User: The target is (d)CMP kinase from Alphaproteobacteria, and the binder is a nanobody.

Target sequence: MTNTYSTLLIFGTSHAGKSTLATRIGKDLGWPALSTDKMGRHPGRPWPSVRKQVAEFYSKLSEETIYWFLRVHHENMWPHLKDRISTASQSGSGCVIEGSALRPEFIAEMQLPRTLTVGLYASNAFLRQRMEAESLYSDQDEPTKQLIEKFIRRSLTDNDNIVEAATRYGLPLIDVSDPSFLGVEADRLVEKLRQ

Starting nanobody: QWQLVESGGGLVQAGGSLRLSCTASGFTFSNYVMGWYRQTAGNEREWVAFIIRYGLTLYADSVKGRFTISRDNAKNTVYLQMNSLKPEDTAVYYCAAKNLDFLGPEDYWGQGTPVTVSS

The predicted pose of the binder on its target:
Amino acid sequence: MTNTYSTLLIFGTSHAGKSTLATRIGKDLGWPALSTDKMGRHPGRPWPSVRKQVAEFYSKLSEETIYWFLRVHHENMWPHLKDRISTASQSGSGCVIEGSALRPEFIAEMQLPRTLTVGLYASNAFLRQRMEAESLYSDQDEPTKQLIEKFIRRSLTDNDNIVEAATRYGLPLIDVSDPSFLGVEADRLVEKLRQ
Amino acid sequence: QWQLVESGGGLVQAGGSLRLSCTASGFTFSNYVMGWYRQTAGNEREWVAFIIRYGLTLYADSVKGRFTISRDNAKNTVYLQMNSLKPEDTAVYYCAAKNLDFLGPEDYWGQGTPVTVSS
Repeated sequence: MTNTYSTLLIFGTSHAGKSTLATRIGKDLGWPALSTDKMGRHPGRPWPSVRKQVAEFYSKLSEETIYWFLRVHHENMWPHLKDRISTASQSGSGCVIEGSALRPEFIAEMQLPRTLTVGLYASNAFLRQRMEAESLYSDQDEPTKQLIEKFIRRSLTDNDNIVEAATRYGLPLIDVSDPSFLGVEADRLVEKLRQ
Repeated sequence: QWQLVESGGGLVQAGGSLRLSCTASGFTFSNYVMGWYRQTAGNEREWVAFIIRYGLTLYADSVKGRFTISRDNAKNTVYLQMNSLKPEDTAVYYCAAKNLDFLGPEDYWGQGTPVTVSS
């Protein structure tokens, strides 16, 4: 084995750019890129179309309860994610794993040889603008705007909590609020991972 | 060469207040998470408070509501306002700059400033 690392973990909240970064690095290294979003079910974003139950979830529940459901969902996913990460870390064949279910406090408890872990974070304004653009917020009727707003607030809360946990556990963070730096950060990650 | 210099420690009676300062040089202050740790004899350093980019503040449960962290990026200075001090707050207080970049050096540490809270 010629590389120090065989696994990259990318954590961060929804719309922080994890999939884009994971895909770029996977392409540059020849590593598969896996998303935790495909490993469990959760009331997702309420756009472009919304199931009745998802609309009820966002419209009826408090912000605190909505965020609590996200955390319970991540807790339920964690045993399976932990096994998948451990296997990738030990295999030596190269893998990028990304997703919001990769909670910093869970990762910090693991001993992960040959693994680099980074989190993505951004300003609240950047995340809001990105989610409003993707959802076409300004074009939506008022009931739909309320659903989108609840999702945005959950994501902003999650961004703050991820930064808090990463800081407490000393995990690296990448500020993605300035898109001009994302390519530079991707190149820096690729260079480190090839060593 | 980087440097972190703490000041403002000393002796104070329980219930009193102190304001710690930490002035930084030799690195880009605004890019770092700044914080305070404390250490009593025979124990490991424990974190007290952090202030993160965008102004988010974090406090240990033992100091919430009593301590306030702030920063002045123009002066490269972080502050810890300590109110309602208790004897168990007695420690050497260390300023820290946490580098959360994946290629950067580890945390930077000050030399420490002693705080004694008499009963």

Where do they meet?

Advisor: The site combines a target helix carrying V163, E164, T167 and R168, another carrying E185, R188, L189 and K192, and strand and loop residues including L116, V118, Y121 and P172 through D175. The nanobody's CDR2 lies around target Y121, V163 and D175, while CDR3 reaches from target T167 to K192. Numbering is sequential along each chain, with no antibody scheme. All structures and effects on binding here are computed predictions, not measurements.

User: Should L103Y go into the affinity-maturation round?

Advisor: No, it is predicted to undermine binding severely. Binder L103, in CDR3, rests against target R188 and K192, whose long side chains offer nonpolar surface below their charged tips. With tyrosine, the nanobody cannot be placed reliably, perhaps because the rigid ring is too large there.

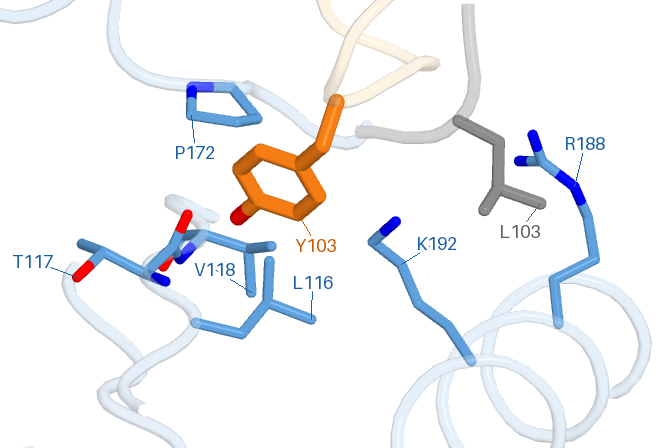
Binder change L103Y is laid onto the parent's pose near target R188 and K192, with the old side chain gray, the new one orange and target residues blue. Only one of the repeated predictions is pictured each time, with dashes for its possible hydrogen bonds; a bond that most other predictions lack is treated as absent in the text.

User: Is I52F/L56M/P105Q a gain-of-affinity combination?

Advisor: Yes, predicted affinity improves, and this mutant becomes the parent sequence. In CDR2, I52 touches target V163 and T167, whereas F52 meets Y121 and V163. Binder M56 keeps leucine's contact with target V163 and also reaches Y121. Neither residue at CDR3 position 105 makes a steady contact.

Elsewhere, binder W47 gains a hydrogen bond to target E164, binder L58 reaches target V163, and binder F102 reaches target L116. Binder R53 loses its salt bridge to target D175, and binder Y54 leaves target Y121 and S123. Better coverage of the hydrophobic patch at target Y121 and V163 may explain the gain, but no single change can take the credit.

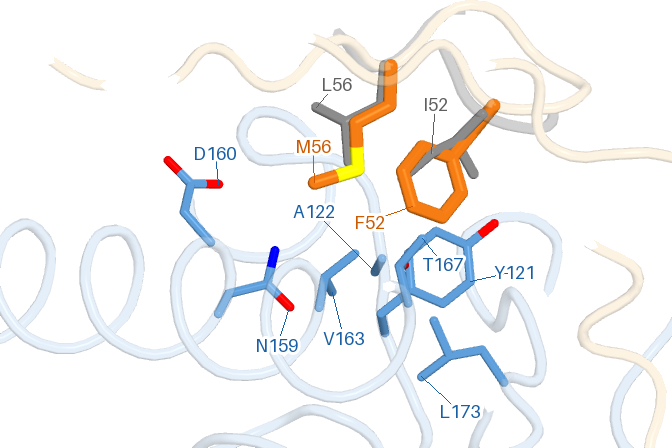
Binder changes I52F and L56M appear near target Y121, V163 and T167, with the old binder laid onto the new pose.

User: Is F102M expected to increase affinity?

Advisor: No, a large decrease is expected. Binder F102, in CDR3, occupies a pocket formed by target L116, V118, P172, I174, R188, L189 and K192. The methionine mutant has no dependable binding arrangement. Its flexible chain may anchor the loop less well than the ring.

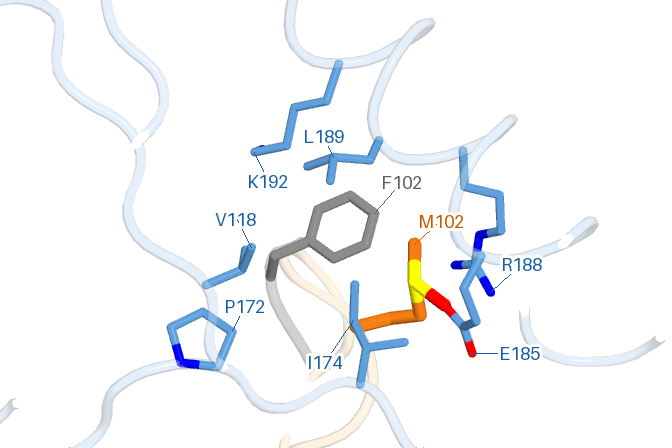
Binder change F102M is shown among target V118, P172, I174 and L189.

User: For F102I, what is the direction of any change in binding?

Advisor: Essentially none is predicted, so the parent sequence keeps F102. Isoleucine retains target P172, R188 and L189 but gives up L116, V118, I174 and K192, and binder Y54 loses touch with target D175. A branched hydrophobic residue seems able to serve here, though the contacts do not explain why those losses cost so little.

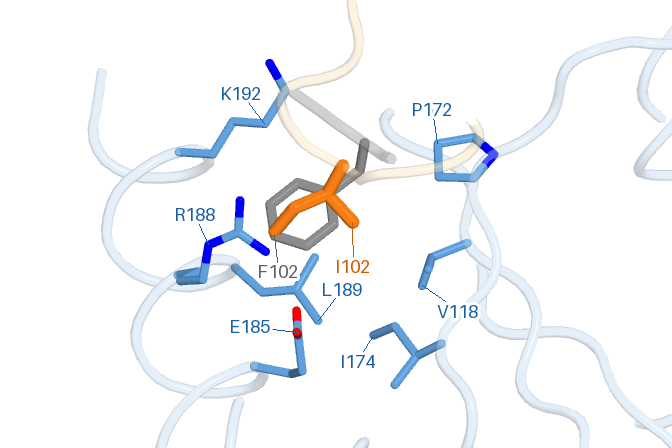
Binder change F102I is shown with target P172, R188 and L189.

User: Which way does affinity move with F102L?

Advisor: Downward, in the prediction. Leucine reaches target L116, R188, L189 and K192, but loses the ring's contacts with V118, P172 and I174. Since leucine and isoleucine are the same size, shape probably matters in this pocket.

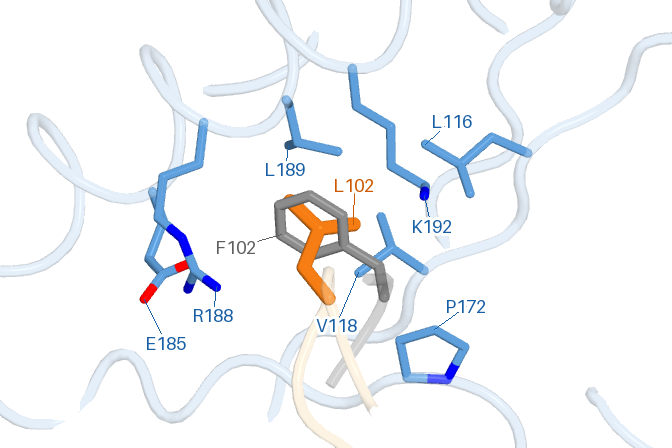
Binder change F102L is shown with target L116, P172, L189 and K192.

User: Does Y54K belong in the maturation round?

Advisor: Yes, it is predicted to boost binding, and it joins the parent sequence. Binder Y54, in CDR2, lies against target D175 in the preceding parent, while lysine forms a salt bridge with that aspartate. A complementary charge likely suits this acidic spot better than an aromatic ring.

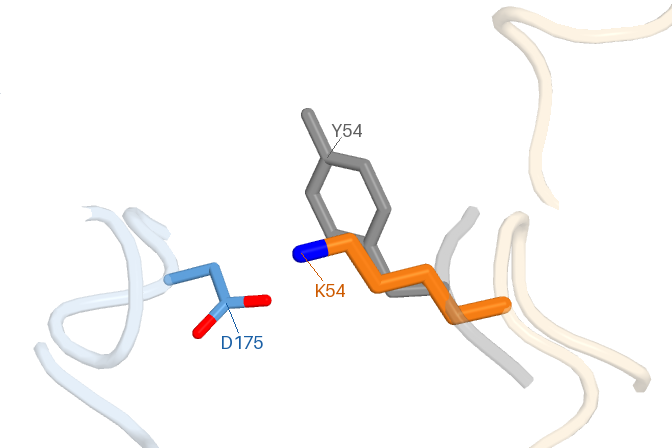
Binder change Y54K is shown beside target D175.

User: Is F102Y a gain-of-affinity change?

Advisor: No, it reduces predicted affinity. Tyrosine keeps the pocket contacts except target K192 and adds a hydrogen bond to target E185. Binder D101 also no longer sits near the like charge of that glutamate. Both look helpful, so the contacts alone do not explain the decline. Stripping water from the hydroxyl may cost more than the new bond repays.

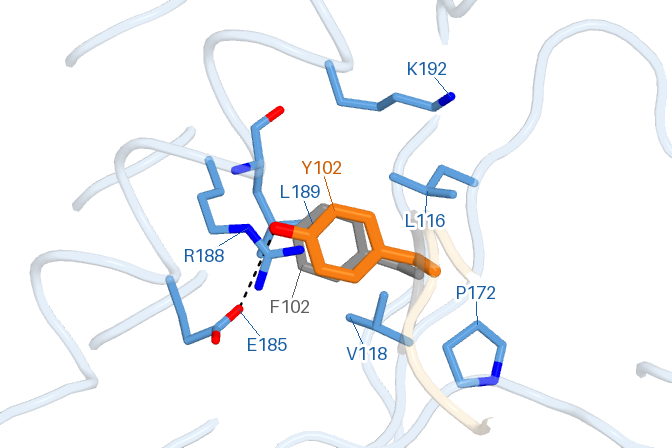
Binder change F102Y is shown with target V118, E185, L189 and K192.

User: Would D101W be expected to raise affinity?

Advisor: No, a steep drop is expected. Binder D101, in CDR3, forms a salt bridge with target R188 despite lying near target E185. Tryptophan removes the charge and adds considerable bulk, and the modelled complex becomes uncertain. Either feature could be responsible.

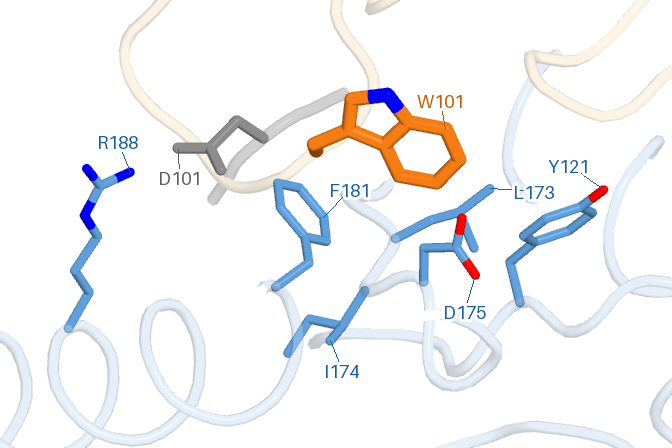
Binder change D101W is shown near target I174, F181 and R188.

User: In which direction does binding go for the F102P mutant?

Advisor: Downward: modelled binding deteriorates. Proline still touches target V118, P172, I174 and L189, but not L116, R188 or K192, and binder M56 loses target V163. The small ring probably fills the pocket less well, and it may also constrain the CDR3 backbone.

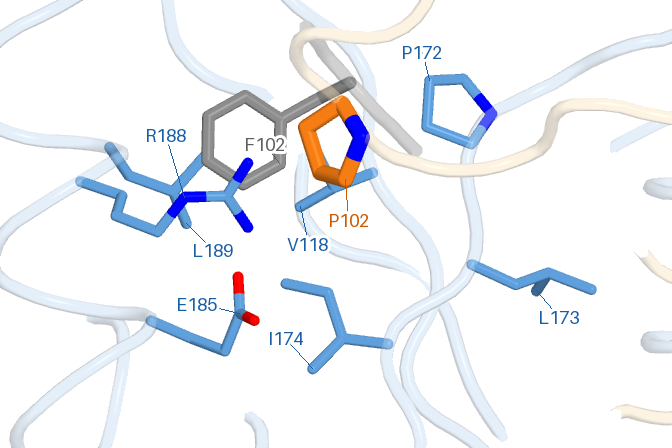
Binder change F102P is shown among target V118, P172, I174 and L189.

User: Where does affinity move with F52A/D101L/L103R?

Advisor: Sharply downward, according to the prediction. In the current parent sequence, binder F52 contacts target Y121, V163, T167 and L173, binder D101 pairs with target R188, and binder L103 leans on target R188 and K192. The mutant has no trustworthy placement. It removes a ring, removes a salt-bridge partner and puts a positive charge by a basic patch. Each could hurt, but their effects cannot be separated.

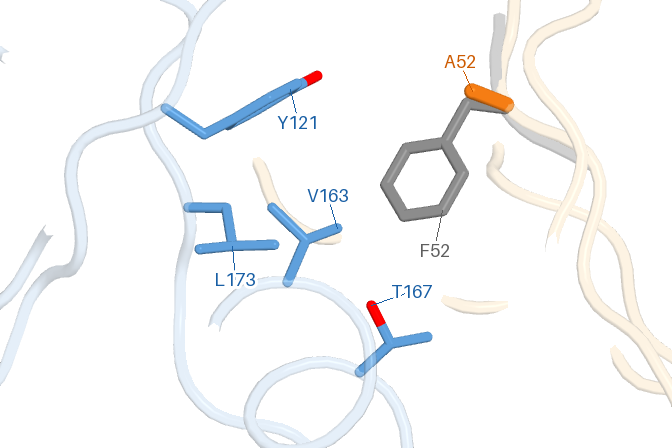
Binder change F52A is laid onto the parent's pose near target Y121, V163, T167 and L173.

User: Should F52W be taken into affinity maturation?

Advisor: No, it is predicted to weaken binding greatly. Tryptophan keeps phenylalanine's contacts with target V163 and T167 on the helix but loses Y121 and L173 on the strands. The larger ring seems unable to settle between them, so extra size brings less contact.

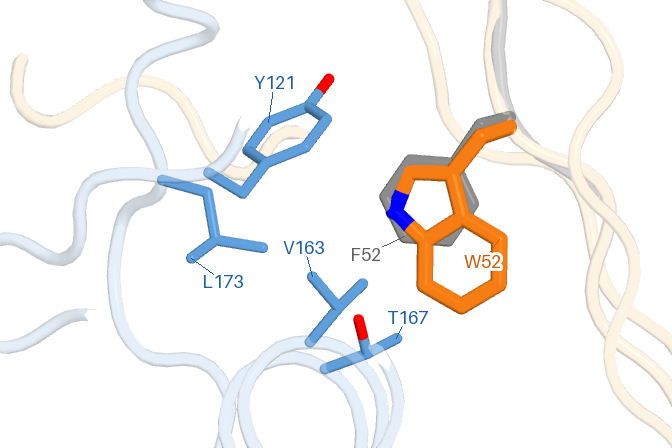
Binder change F52W is shown with target Y121, V163, T167 and L173.

User: Does D101E bring a gain in affinity?

Advisor: No, computed affinity falls a long way. Glutamate keeps the charge that binder D101 presents to target R188, yet the prediction no longer settles on a clear complex. Charge alone therefore seems insufficient. The longer chain might misalign the salt bridge or bring its acid closer to target E185.

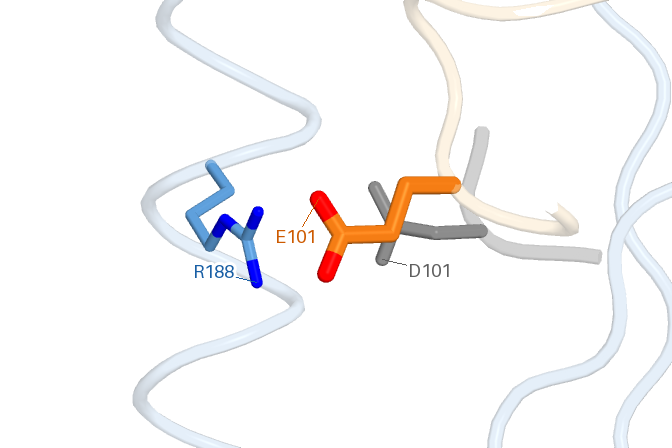
Binder change D101E is shown beside target R188.

User: Is an increase in affinity expected from L100Y?

Advisor: No, a large decrease is expected. Binder L100, in CDR3, nestles against target T167, G170 and L173, and its backbone hydrogen-bonds to that of L173. The mutant's position on the target is unresolved. Tyrosine may be too bulky to let the backbones approach so closely.

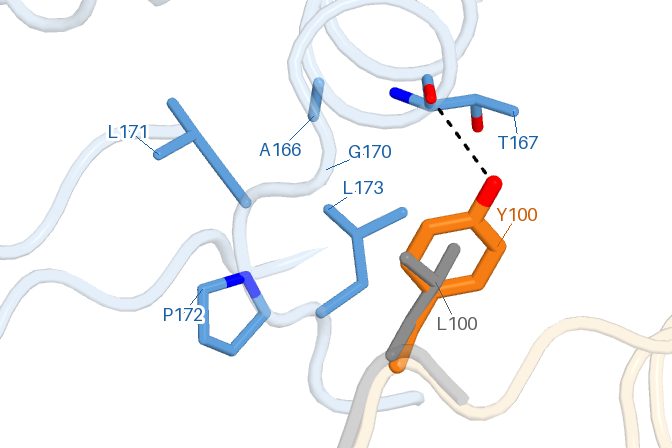
Binder change L100Y is shown near target T167, G170 and L173.

User: For V33A/F50Q/L58D, which way does binding shift, if at all?

Advisor: Far downward, as modelled. Binder V33, in CDR1, only grazes target T167. In CDR2, F50 covers target T167 and R168, and L58 lies along target V163 and E164. No reliable complex emerges for the mutant. Losing hydrophobic cover on this helix and placing an acid beside target E164 are plausible causes, though none of these changes is tested alone.

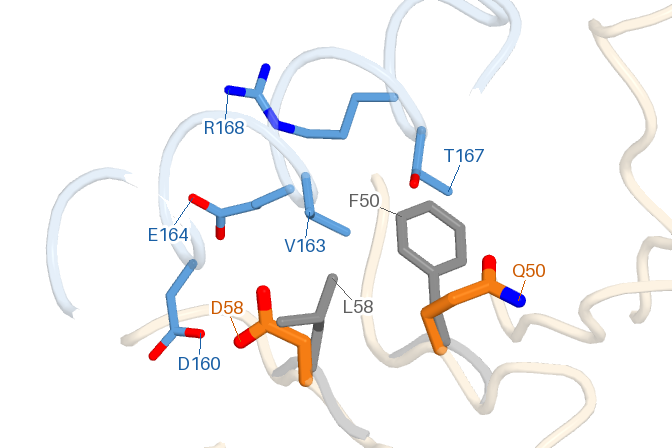
Binder changes F50Q and L58D are laid onto the parent's pose near target V163, E164, T167 and R168.

User: Which direction does affinity take with F102V?

Advisor: It is predicted to go down. Of the pocket that surrounds binder F102, valine touches only target L189. It branches like isoleucine but is a carbon shorter, and probably lacks the reach.

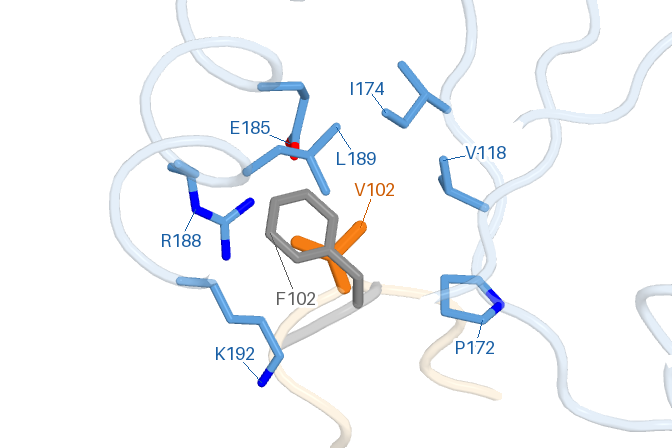
Binder change F102V is shown among target V118, P172, I174 and L189.

User: Should R53P go into the maturation round?

Advisor: Yes, it is predicted to boost binding greatly, and it enters the parent sequence. Neither arginine nor proline at this CDR2 position holds a steady target contact in this background. The new contacts arise in CDR3, where K98 hydrogen-bonds to the backbone of target T167 and Q105 meets target P172. Proline may stiffen CDR2 and adjust how the whole nanobody sits, though that is an inference.

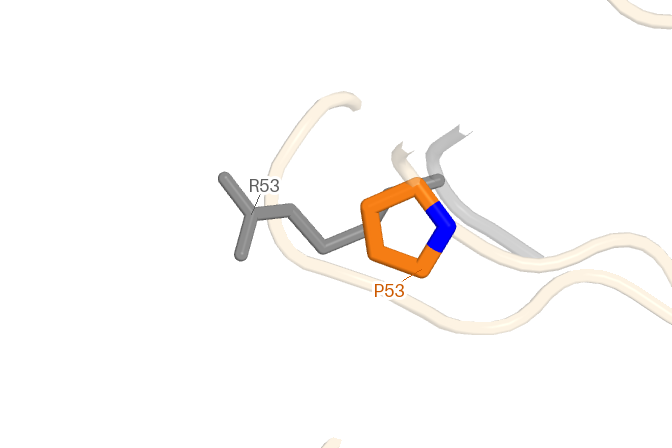
Binder change R53P is shown with no target residue close enough to be drawn.

User: Which design ranks highest overall?

Advisor: The I52F/R53P/Y54K/L56M/P105Q mutant, which has a confidently modelled interface and far better predicted binding than the start.

Its sequence is: QWQLVESGGGLVQAGGSLRLSCTASGFTFSNYVMGWYRQTAGNEREWVAFIFPKGMTLYADSVKGRFTISRDNAKNTVYLQMNSLKPEDTAVYYCAAKNLDFLGQEDYWGQGTPVTVSS

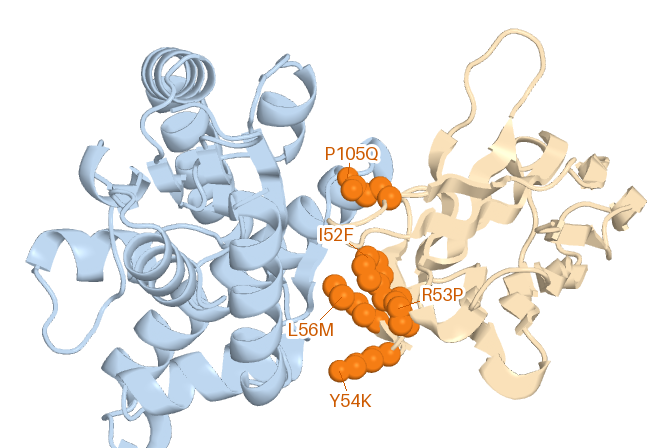
The whole final complex is shown with the target pale blue, the binder pale orange and side chains that differ from the start as orange spheres.

User: What does this target want from a binder?

Advisor: The predictions favor closely fitted hydrophobic side chains flanked by complementary charges. In CDR3, that means L100 against target L173, the short acid D101 paired with target R188, and L103 along target R188 and K192. Binder position 102 favors phenylalanine in the pocket around target V118, I174 and L189, and only isoleucine matches it among the replacements tried.

In CDR2, they favor F52 and M56, introduced together, over target Y121 and V163, lysine at 54 facing target D175, and proline at 53, probably for loop shape. Binder F50, L58 and framework W47 cover the target helix from D160 to R168, where binder K98 adds a hydrogen bond.

They disfavor larger aromatic residues at binder positions 52, 100, 101 and 103, a longer acid at 101, and methionine, leucine, tyrosine, proline or valine at 102. Combinations that trade hydrophobic contact residues for small, polar or charged ones also fare poorly.